Shaping a minibinder against a Rhodospirillales acyltransferase

A tryptophan sits in a loop of this acyltransferase from Rhodospirillales, in a site it shares with tyrosines, arginines and a glutamine. Facing it is a helical minibinder of 70 residues. Nothing here has been assayed: every structure and every effect on binding is a model's prediction.

The target, possibly one domain of the enzyme: MKLFKKYIKIKGENNQIISPRIKGNHFYDRSPVKIIGSNNRIEIAPENQFYKLEIIINGSNNHISIGEGCWGSLKIIIDTDDTVVKIGKNCAFRGLESGLWERGSRLTIGDEVMAAKDSRMYVSDFHAIVDLESGNAINPGSHITVGNHVWIGERAMILKNNTVADDIIIAAGAIVTKDLSESHSIYAGNPAHKVKSGVTWHEEKYDVYQSKRILQGC

The starting binder: SLNLTKAERVRNFYALLDRFGSPEELAAFLRSQGYEVDWDADDEDDRYESLWRAAMAFARTEAFLELMRQ

This is the structural model for those sequences.
């Protein structure tokens, strides 16, 4: 006998969840969703294999979409209005956490992104940094954009207002504080900087990949 | 291994899961089939990833087809 546990809590009007998997249909699909607010939309394509997709929305007019073929564990926190989260196809997440705390901000993740264990993408700083001369807050957050086929290393962090181009490797523990624009490169360190070019990555284990490569005569 | 599309692999994965009442039962079964499943790992992500990898691998085999016929 299979036991299902309901994880969905919604307060407010005109909220939509479109997903064949988001209600704990199996012991594997433990996907807590909490919404307080109105006119929010969550669209999760079929053929996903999240064992945990945690979504917390405190706000209105927010839209999350996730493409097919993704798997793993992902947490998205939205505490504002009018945001867009768009995640492409065939991504792998191992405890990625993202936060969107400013109205109208955006998180975009392309296809075939691999976010290794405990990686983070915070689209804003949450707290204000205040300039002493003007008294104004100076640290607005508006977006994070990650292209296609990006490998985000274990415990790496991408900070607000940055775009990561396609085919980039972000090394374990790196802190991305500015745009990473050169594809086929490794970026490392805090702050992250390019340490190697002319490379890419493959999802297969080294020995499997290398065995196939040898058979191809290269 | 079976030559499966992505959709077929996901369908088989969930068909396999439906035959068991808990992750512990599935892990024990997969270990009995020779797969490494680290269900004792402290980290939840490590536990579920190992289960997922073993289940996806098993669901591509003739042994999976035999299980489904039962």
């Amino acid at each position: 006998m299979k036991l299902f546990k309901k994880y969905i809590k919604i307060k407010g009007e005109n909220n939509q969840i479109i997903s064949p998997r988001i209600k704990g249909n199996h012991f594997y699909d433990r996907s807590p969703v909490k919404i307080i607010g109105s006119n929010n939309r969550i669209e999760i394509a079929p053929e996903n294999q999240f064992y945990k997709l945690e979504i917390i929305i405190n706000g209105s007019n927010n839209h999350i979409s996730i493409g097919e073929g993704c798997w793993g564990s992902l947490k998205i926190i939205i505490d504002t209005d009018d945001t867009v989260v768009k995640i492409g196809k065939n991504c792998a997440f191992r405890g990625l956490e993202s936060g969107l705390w400013e109205r109208g901000s955006r998180l975009t993740i392309g296809d075939e992104v691999m976010a290794a264990k405990d990686s983070r993408m915070y689209v804003s700083d949450f707290h204000a940094i205040v300039d002493l001369e003007s008294g104004n807050a100076i640290n607005p957050g508006s977006h994070i954009t990650v292209g296609n086929h990006v490998w985000i290393g274990e415990r790496a962090m991408i900070l607000k207002n940055n775009t990561v181009a396609d085919d980039i490797i972000i090394a374990a523990g790196a802190i991305v504080t500015k745009d990473l624009s050169e594809s086929h490169s490794i970026y490392a360190g805090n702050p992250a900087h390019k340490v190697k070019s002319g490379v890419t990555w493959h999802e297969e284990k080294y020995d499997v990949y290398q065995s196939k490569r040898i058979l191809q005569g290269c | 291994s079976l030559n499966l599309t992505k959709a077929e692999r996901v369908r088989n994965f969930y068909a396999l899961l439906d035959r068991f009442g808990s992750p512990e039962e599935l892990a024990a079964f997969l270990r009995s089939q020779g797969y490494e499943v680290d269900w004792d790992a402290d980290d939840e992500d490590d536990r579920y990833e190992s289960l997922w990898r073993a289940a996806m691998a098993f669901a591509r085999t003739e042994a999976f087809l035999e299980l489904m016929r039962q």

Each mutant is built on the working design, the best so far, and compared with it. Changes are always in the binder, and the residues they touch are the target's.

Is this binder improved by methionine in place of Trp52, a third-helix residue that rests against the target's Tyr28, Gln49 and Trp71 and hydrogen-bonds to Gln49? It appears not; predicted binding worsens. Methionine touches only Tyr51, and some first-helix contacts also disappear. A thin, flexible chain probably cannot replace a broad ring that spans this patch and donates a hydrogen bond.

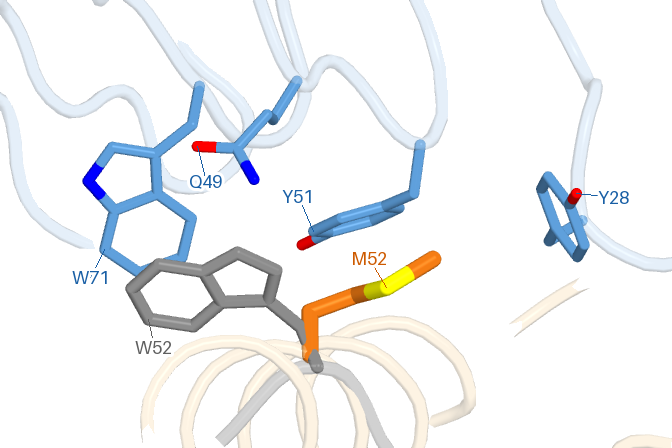
Methionine in place of Trp52 near Tyr28, Gln49, Tyr51 and Trp71, with the old side chain gray, the new one orange and target residues blue. Throughout, dashed lines are the polar contacts of just the one model drawn; the text counts only contacts that most of the models share.

Do isoleucine in place of Pro23 and leucine in place of Asp46 tend to improve or spoil binding? The proline, in the second helix, touches the target's Phe27, and the aspartate, in the third, forms salt bridges with Arg94 and Lys117. The pair seems to do neither in the model and is set aside. Isoleucine still meets Phe27, while leucine finds no lasting partner. Those salt bridges may be dispensable, though one change could mask the other.

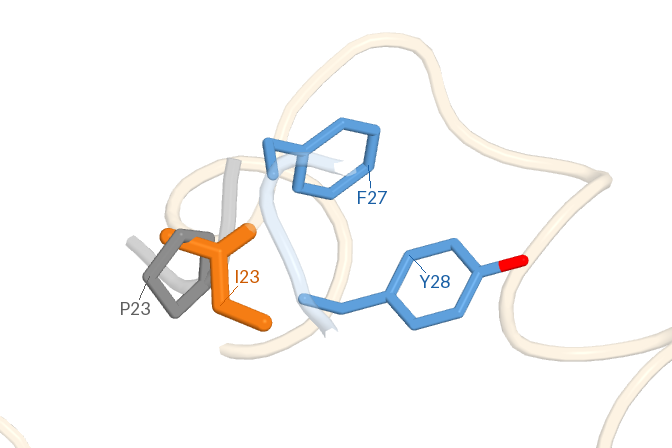
Isoleucine in place of Pro23, with the target's Phe27 and Tyr28.

Do asparagine in place of Asp45 and leucine in place of Glu49 reduce affinity? In the third helix, Asp45 hydrogen-bonds to the target's Tyr51, while Glu49 lies against Trp71 and pairs with Arg94. Yes, predicted affinity decreases, and the mutant cannot be placed reliably on the target. Removing both negative charges near Arg94 may be too much, but neither change can be blamed individually.

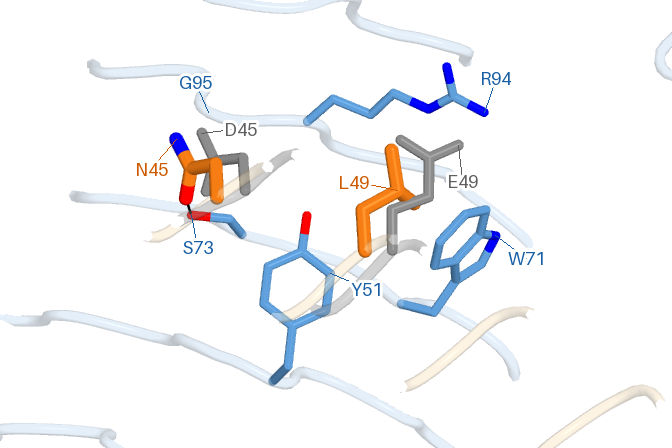
Asparagine in place of Asp45 and leucine in place of Glu49, with the target's Tyr51, Trp71 and Arg94.

With just leucine in place of Pro23, the residue against the target's Phe27, would you call the result a stronger or weaker binder? Far weaker, by prediction, with no trustworthy bound arrangement. The contacts do not explain why leucine fails where isoleucine was tolerated in a paired change.

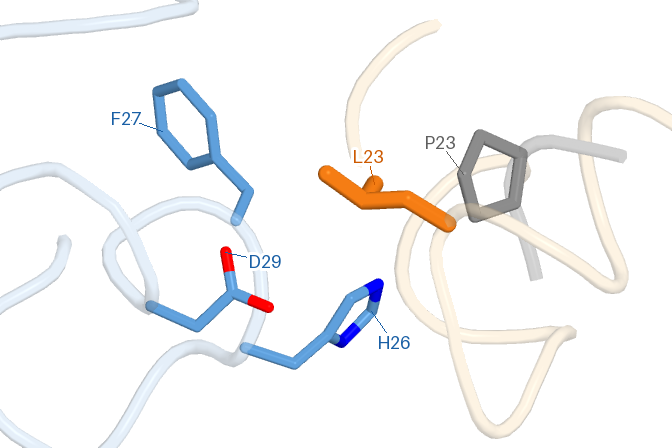
Leucine in place of Pro23, with the target's His26, Phe27 and Asp29.

Is the binder improved by alanine in place of Glu49 and arginine in place of Met56? The glutamate contacts the target's Trp71 and Arg94, and the methionine, further along the third helix, touches Gln49. It appears so in the model, and this becomes the working design. Alanine tucks against Tyr51 and Arg94, while arginine hydrogen-bonds to Gln49 and lies against Trp71. The binder's Asp45 now pairs with Arg94, and its Trp52 reaches Tyr51 and the backbone of Gln49. Arginine suits aromatic faces, and alanine may allow a closer approach, but the credit belongs to the pair.

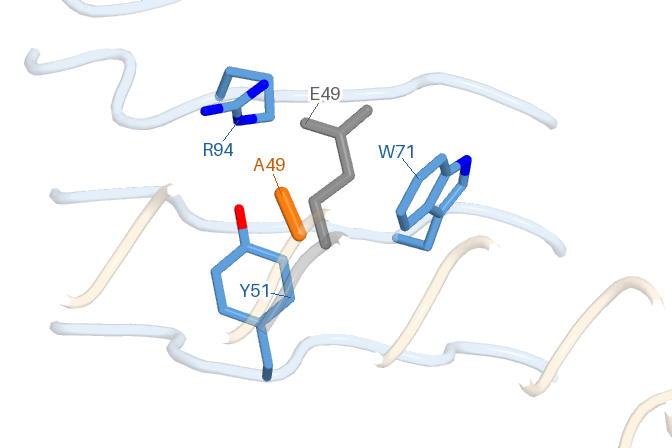
Alanine in place of Glu49, with the target's Tyr51, Trp71 and Arg94.

Does histidine in place of Phe20, a loop residue that only grazes the target's Phe27, tend to help or harm binding? Neither, as predicted, so phenylalanine stays. Histidine is just as distant, and although the binder's Tyr14 gains a hydrogen bond to Arg21, this position seems too peripheral to matter much.

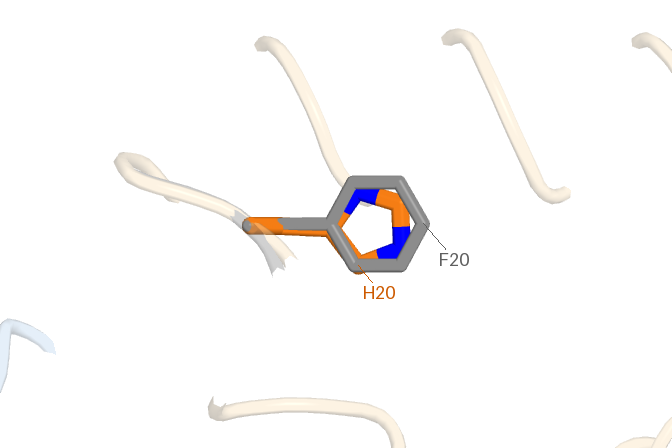
Histidine in place of Phe20, with no target residue near enough to show.

Does proline in place of Ala49, which nestles against the target's Tyr51 and Arg94, reduce affinity? Yes, predicted affinity falls sharply, and the model finds no convincing placement. Proline lacks the backbone hydrogen a helix needs, so it probably distorts the third helix amid its contacts.

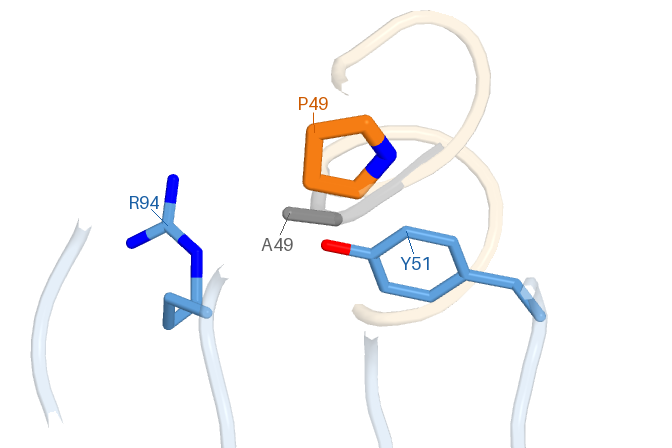
Proline in place of Ala49, with the target's Tyr51 and Arg94.

Would glutamine in place of Asp45 and tryptophan in place of Arg53 make a stronger or weaker binder? Asp45 bonds to the target's Tyr51 and Arg94, while Arg53, also in the third helix, sits near the like charge of Arg94. Weaker, the model says. Tryptophan reaches Trp71, but glutamine merely brushes its neighbors. Losing the aspartate's hydrogen bond and salt bridge plausibly outweighs any relief of repulsion, though the changes are not separated.

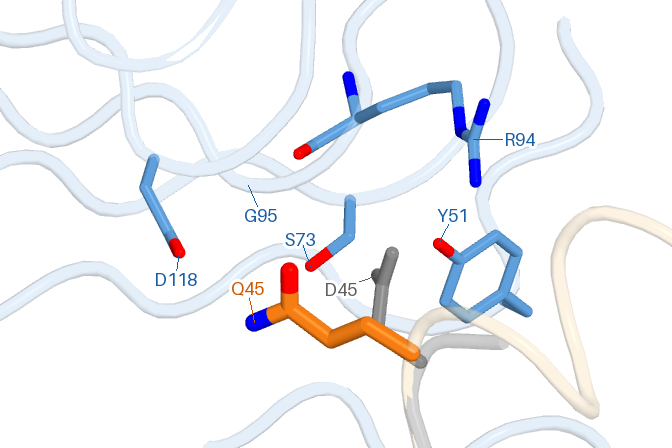
Glutamine in place of Asp45, with the target's Tyr51, Ser73, Arg94, Gly95 and Asp118.

Is the binder improved by serine in place of Tyr14 and tryptophan in place of Tyr48? Tyr14, in the first helix, touches the target's Arg21, Tyr28 and Gln49 and hydrogen-bonds to the backbone of Asn48; Tyr48, in the third, lies against Arg30 and Tyr51. It appears not; computed binding worsens. Tryptophan keeps the old partners and adds Tyr28, whereas serine holds on to nothing. The short serine is the likelier cause, though this mutant alone cannot settle it.

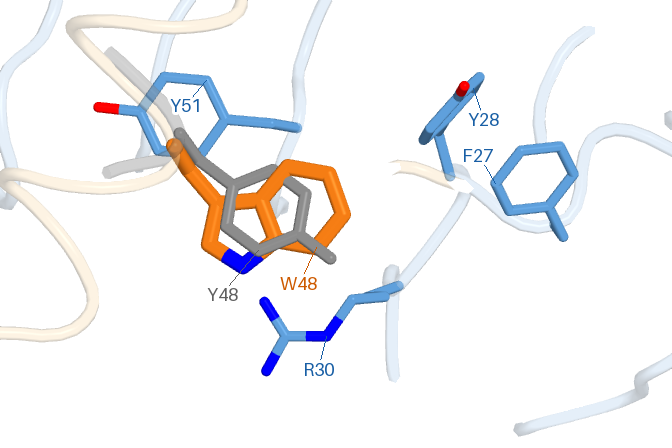
Tryptophan in place of Tyr48, with the target's Phe27, Tyr28, Arg30 and Tyr51.

Does glutamate in place of Tyr48, the ring against the target's Arg30 and Tyr51, tend to improve or spoil binding? It is predicted to spoil it. Glutamate forms a salt bridge with Arg30 and still touches Tyr51, yet a charge pair is apparently a poor trade for an aromatic surface here.

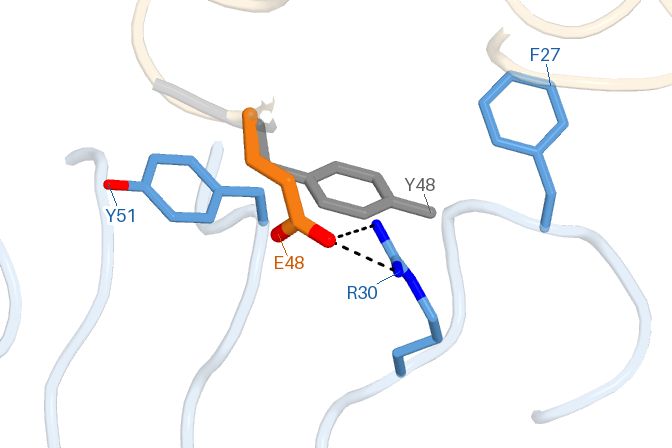
Glutamate in place of Tyr48, with the target's Phe27, Arg30 and Tyr51.

Do histidine in place of Phe13 and methionine in place of Tyr48 reduce affinity? Phe13, in the first helix, leans on the target's Gln49, and Tyr48 on Arg30 and Tyr51. Yes, modelled affinity decreases. Histidine adds a hydrogen bond to Gln49, but methionine keeps only Tyr51. The missing ring against Arg30 may matter, although either change could be responsible.

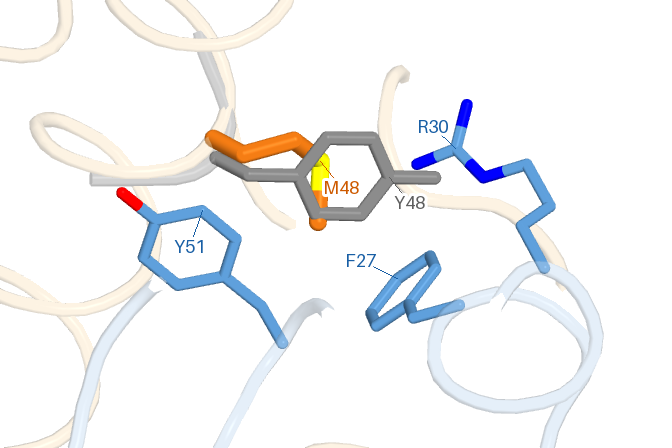
Methionine in place of Tyr48, with the target's Phe27, Arg30 and Tyr51.

With asparagine in place of Asp18, a first-helix residue now hydrogen-bonded to the target's Tyr28, is the binder stronger or weaker? Neither; the prediction is comparable, and aspartate stays. Asparagine keeps the bond and also rests against Tyr28, suggesting that this contact needs no charge.

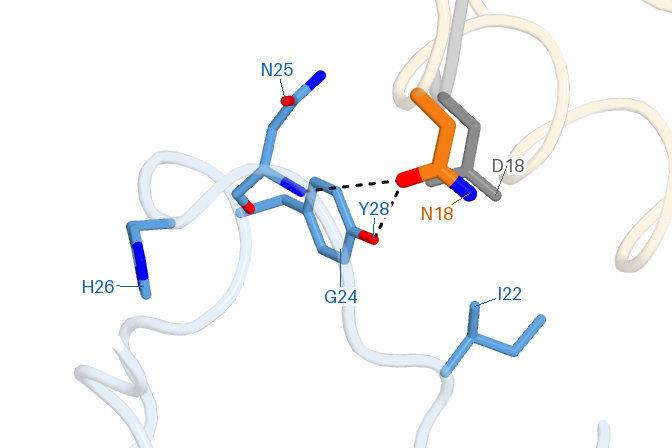
Asparagine in place of Asp18, with target residues including His26 and Tyr28.

Is the binder improved by valine in place of Leu26, a second-helix residue now just within reach of the target's Phe27? It appears not; predicted binding holds level, and leucine stays. Valine does settle against Phe27, but this small contact at the edge seems to add little.

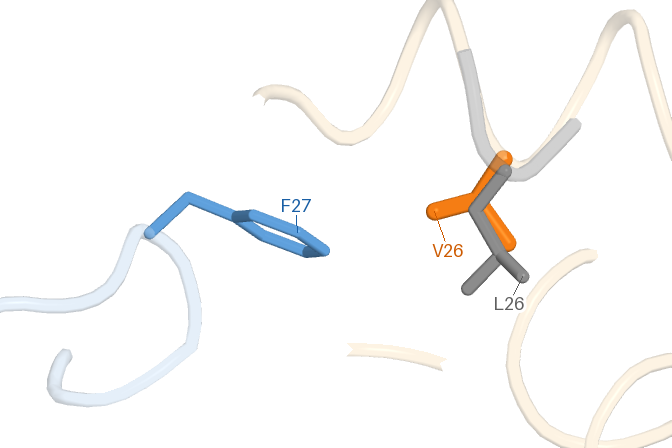
Valine in place of Leu26, with the target's Phe27.

Does tryptophan in place of Tyr48, with no other change, tend to improve or spoil binding? The tyrosine still sits against the target's Arg30 and Tyr51. Tryptophan is predicted to improve it and joins the working design. It keeps both partners and reaches Phe27, so a larger aromatic face probably covers this patch better. This also points to serine at binder position 14 as the cause of the earlier pair's decline.

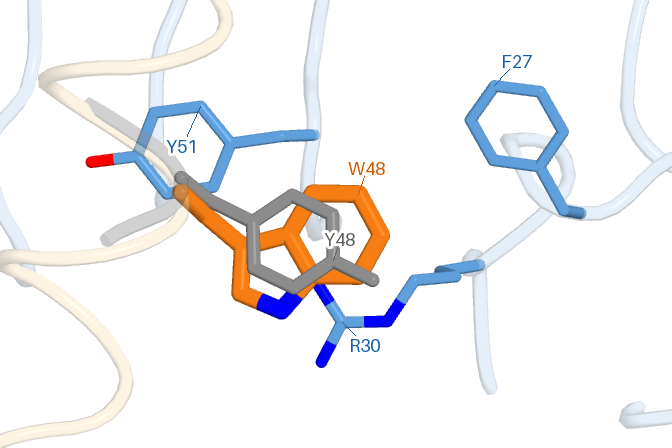
Tryptophan in place of Tyr48, with the target's Phe27, Arg30 and Tyr51.

Does leucine in place of Phe13, which leans on the target's Gln49, reduce affinity? Yes, computed affinity drops steeply. Leucine still touches Gln49, but the binder's neighboring Tyr14 no longer does. Phenylalanine may help hold that tyrosine in position.

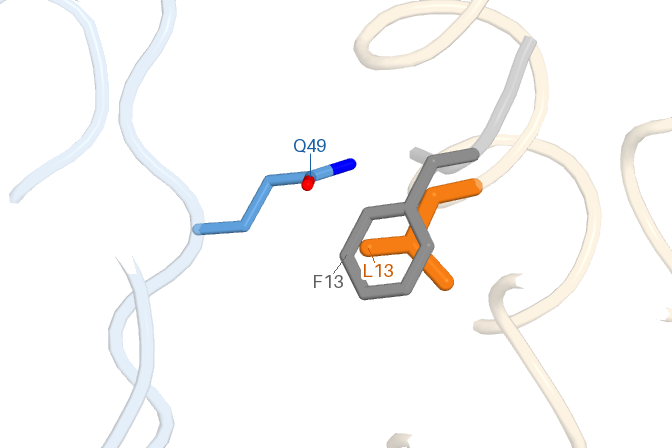
Leucine in place of Phe13, with the target's Gln49.

Would aspartate in place of Val10 and alanine in place of Arg56 give a stronger or weaker binder? Val10, in the first helix, touches the target's Glu47 and Gln49, while Arg56 bonds to Gln49 and lies against Trp71. Much weaker, in the prediction, and no dependable complex emerges. Aspartate would bring a negative charge near Glu47, and alanine is too short for the arginine's contacts; either or both could account for it.

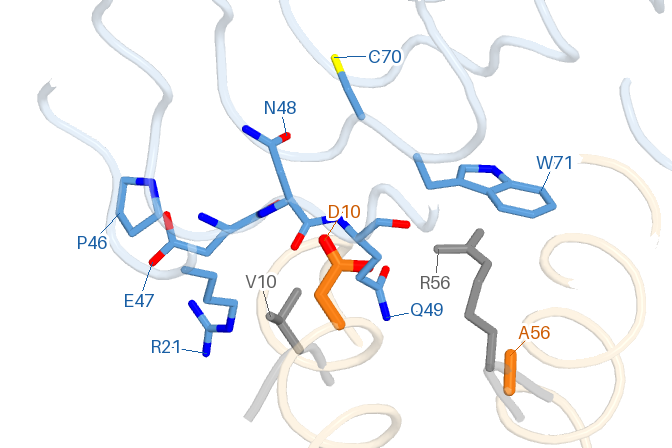
Aspartate in place of Val10 and alanine in place of Arg56, laid onto the earlier design's pose, with target residues including Glu47, Gln49 and Trp71.

Is the binder improved by tryptophan in place of Phe13, again against the target's Gln49? It appears not; predicted binding worsens greatly. As with leucine, the new residue touches Gln49 while the binder's Tyr14 loses it. Since smaller and larger side chains both do this, phenylalanine's particular shape seems to matter.

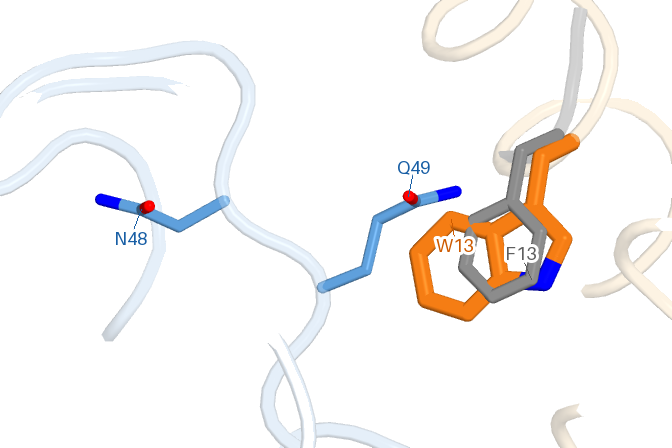
Tryptophan in place of Phe13, with the target's Asn48 and Gln49.

Does leucine in place of Lys6, a first-helix residue that hydrogen-bonds to the target's Asn90, tend to improve or spoil binding? The model expects it to improve it, and the change is kept. Leucine gives up that bond and settles against Glu47, Glu68 and Gly69. Despite the acidic surroundings, a compact nonpolar side chain probably fits their carbon atoms better than a flexible lysine does.

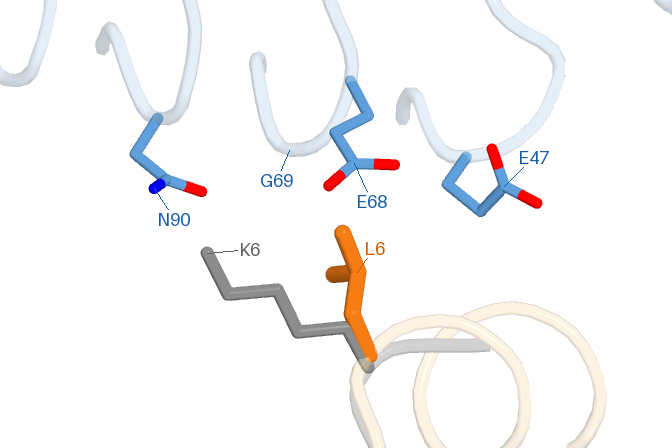
Leucine in place of Lys6, with the target's Glu47, Glu68, Gly69 and Asn90.

The best design therefore carries Leu6, Trp48, Ala49 and Arg56. It is predicted to bind far better than the starting binder, with a confidently modelled interface.

Its sequence: SLNLTLAERVRNFYALLDRFGSPEELAAFLRSQGYEVDWDADDEDDRWASLWRAARAFARTEAFLELMRQ

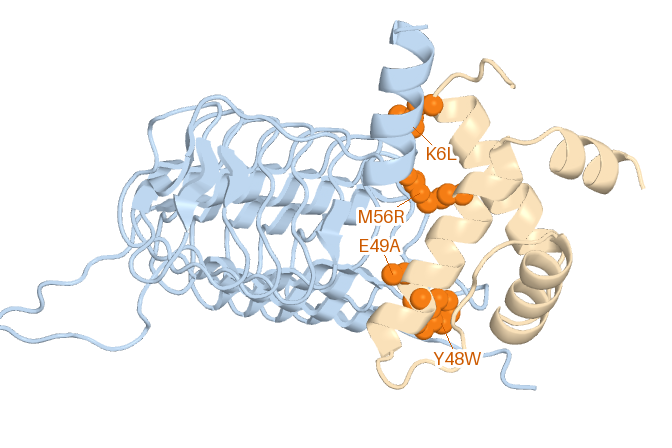
The whole final complex, with the target pale blue, the binder pale orange and side chains that differ from the start as orange spheres.

What does this target want? The predictions favor a binder that surrounds the target's Gln49 with Val10, Phe13 and Tyr14 from one helix and Trp52 and Arg56 from another, the latter two also lying against Trp71. They favor a large aromatic at binder position 48, against the target's Phe27, Arg30 and Tyr51, and leucine at position 6 beside Glu47, Glu68 and Gly69. Alanine at 49 and arginine at 56 are favored as a pair. Aspartate at 45, bonded to the target's Tyr51 and Arg94, looks worth keeping, though it is only changed in combination. Binder positions 18, 20 and 26 tolerate the changes tried.

The predictions disfavor giving up the rings at binder positions 14, 48 and 52, replacing Phe13, and putting proline at 49 or leucine at 23. A new salt bridge or hydrogen bond is not enough on its own; this site seems to reward well-fitted side chains, above all aromatic ones.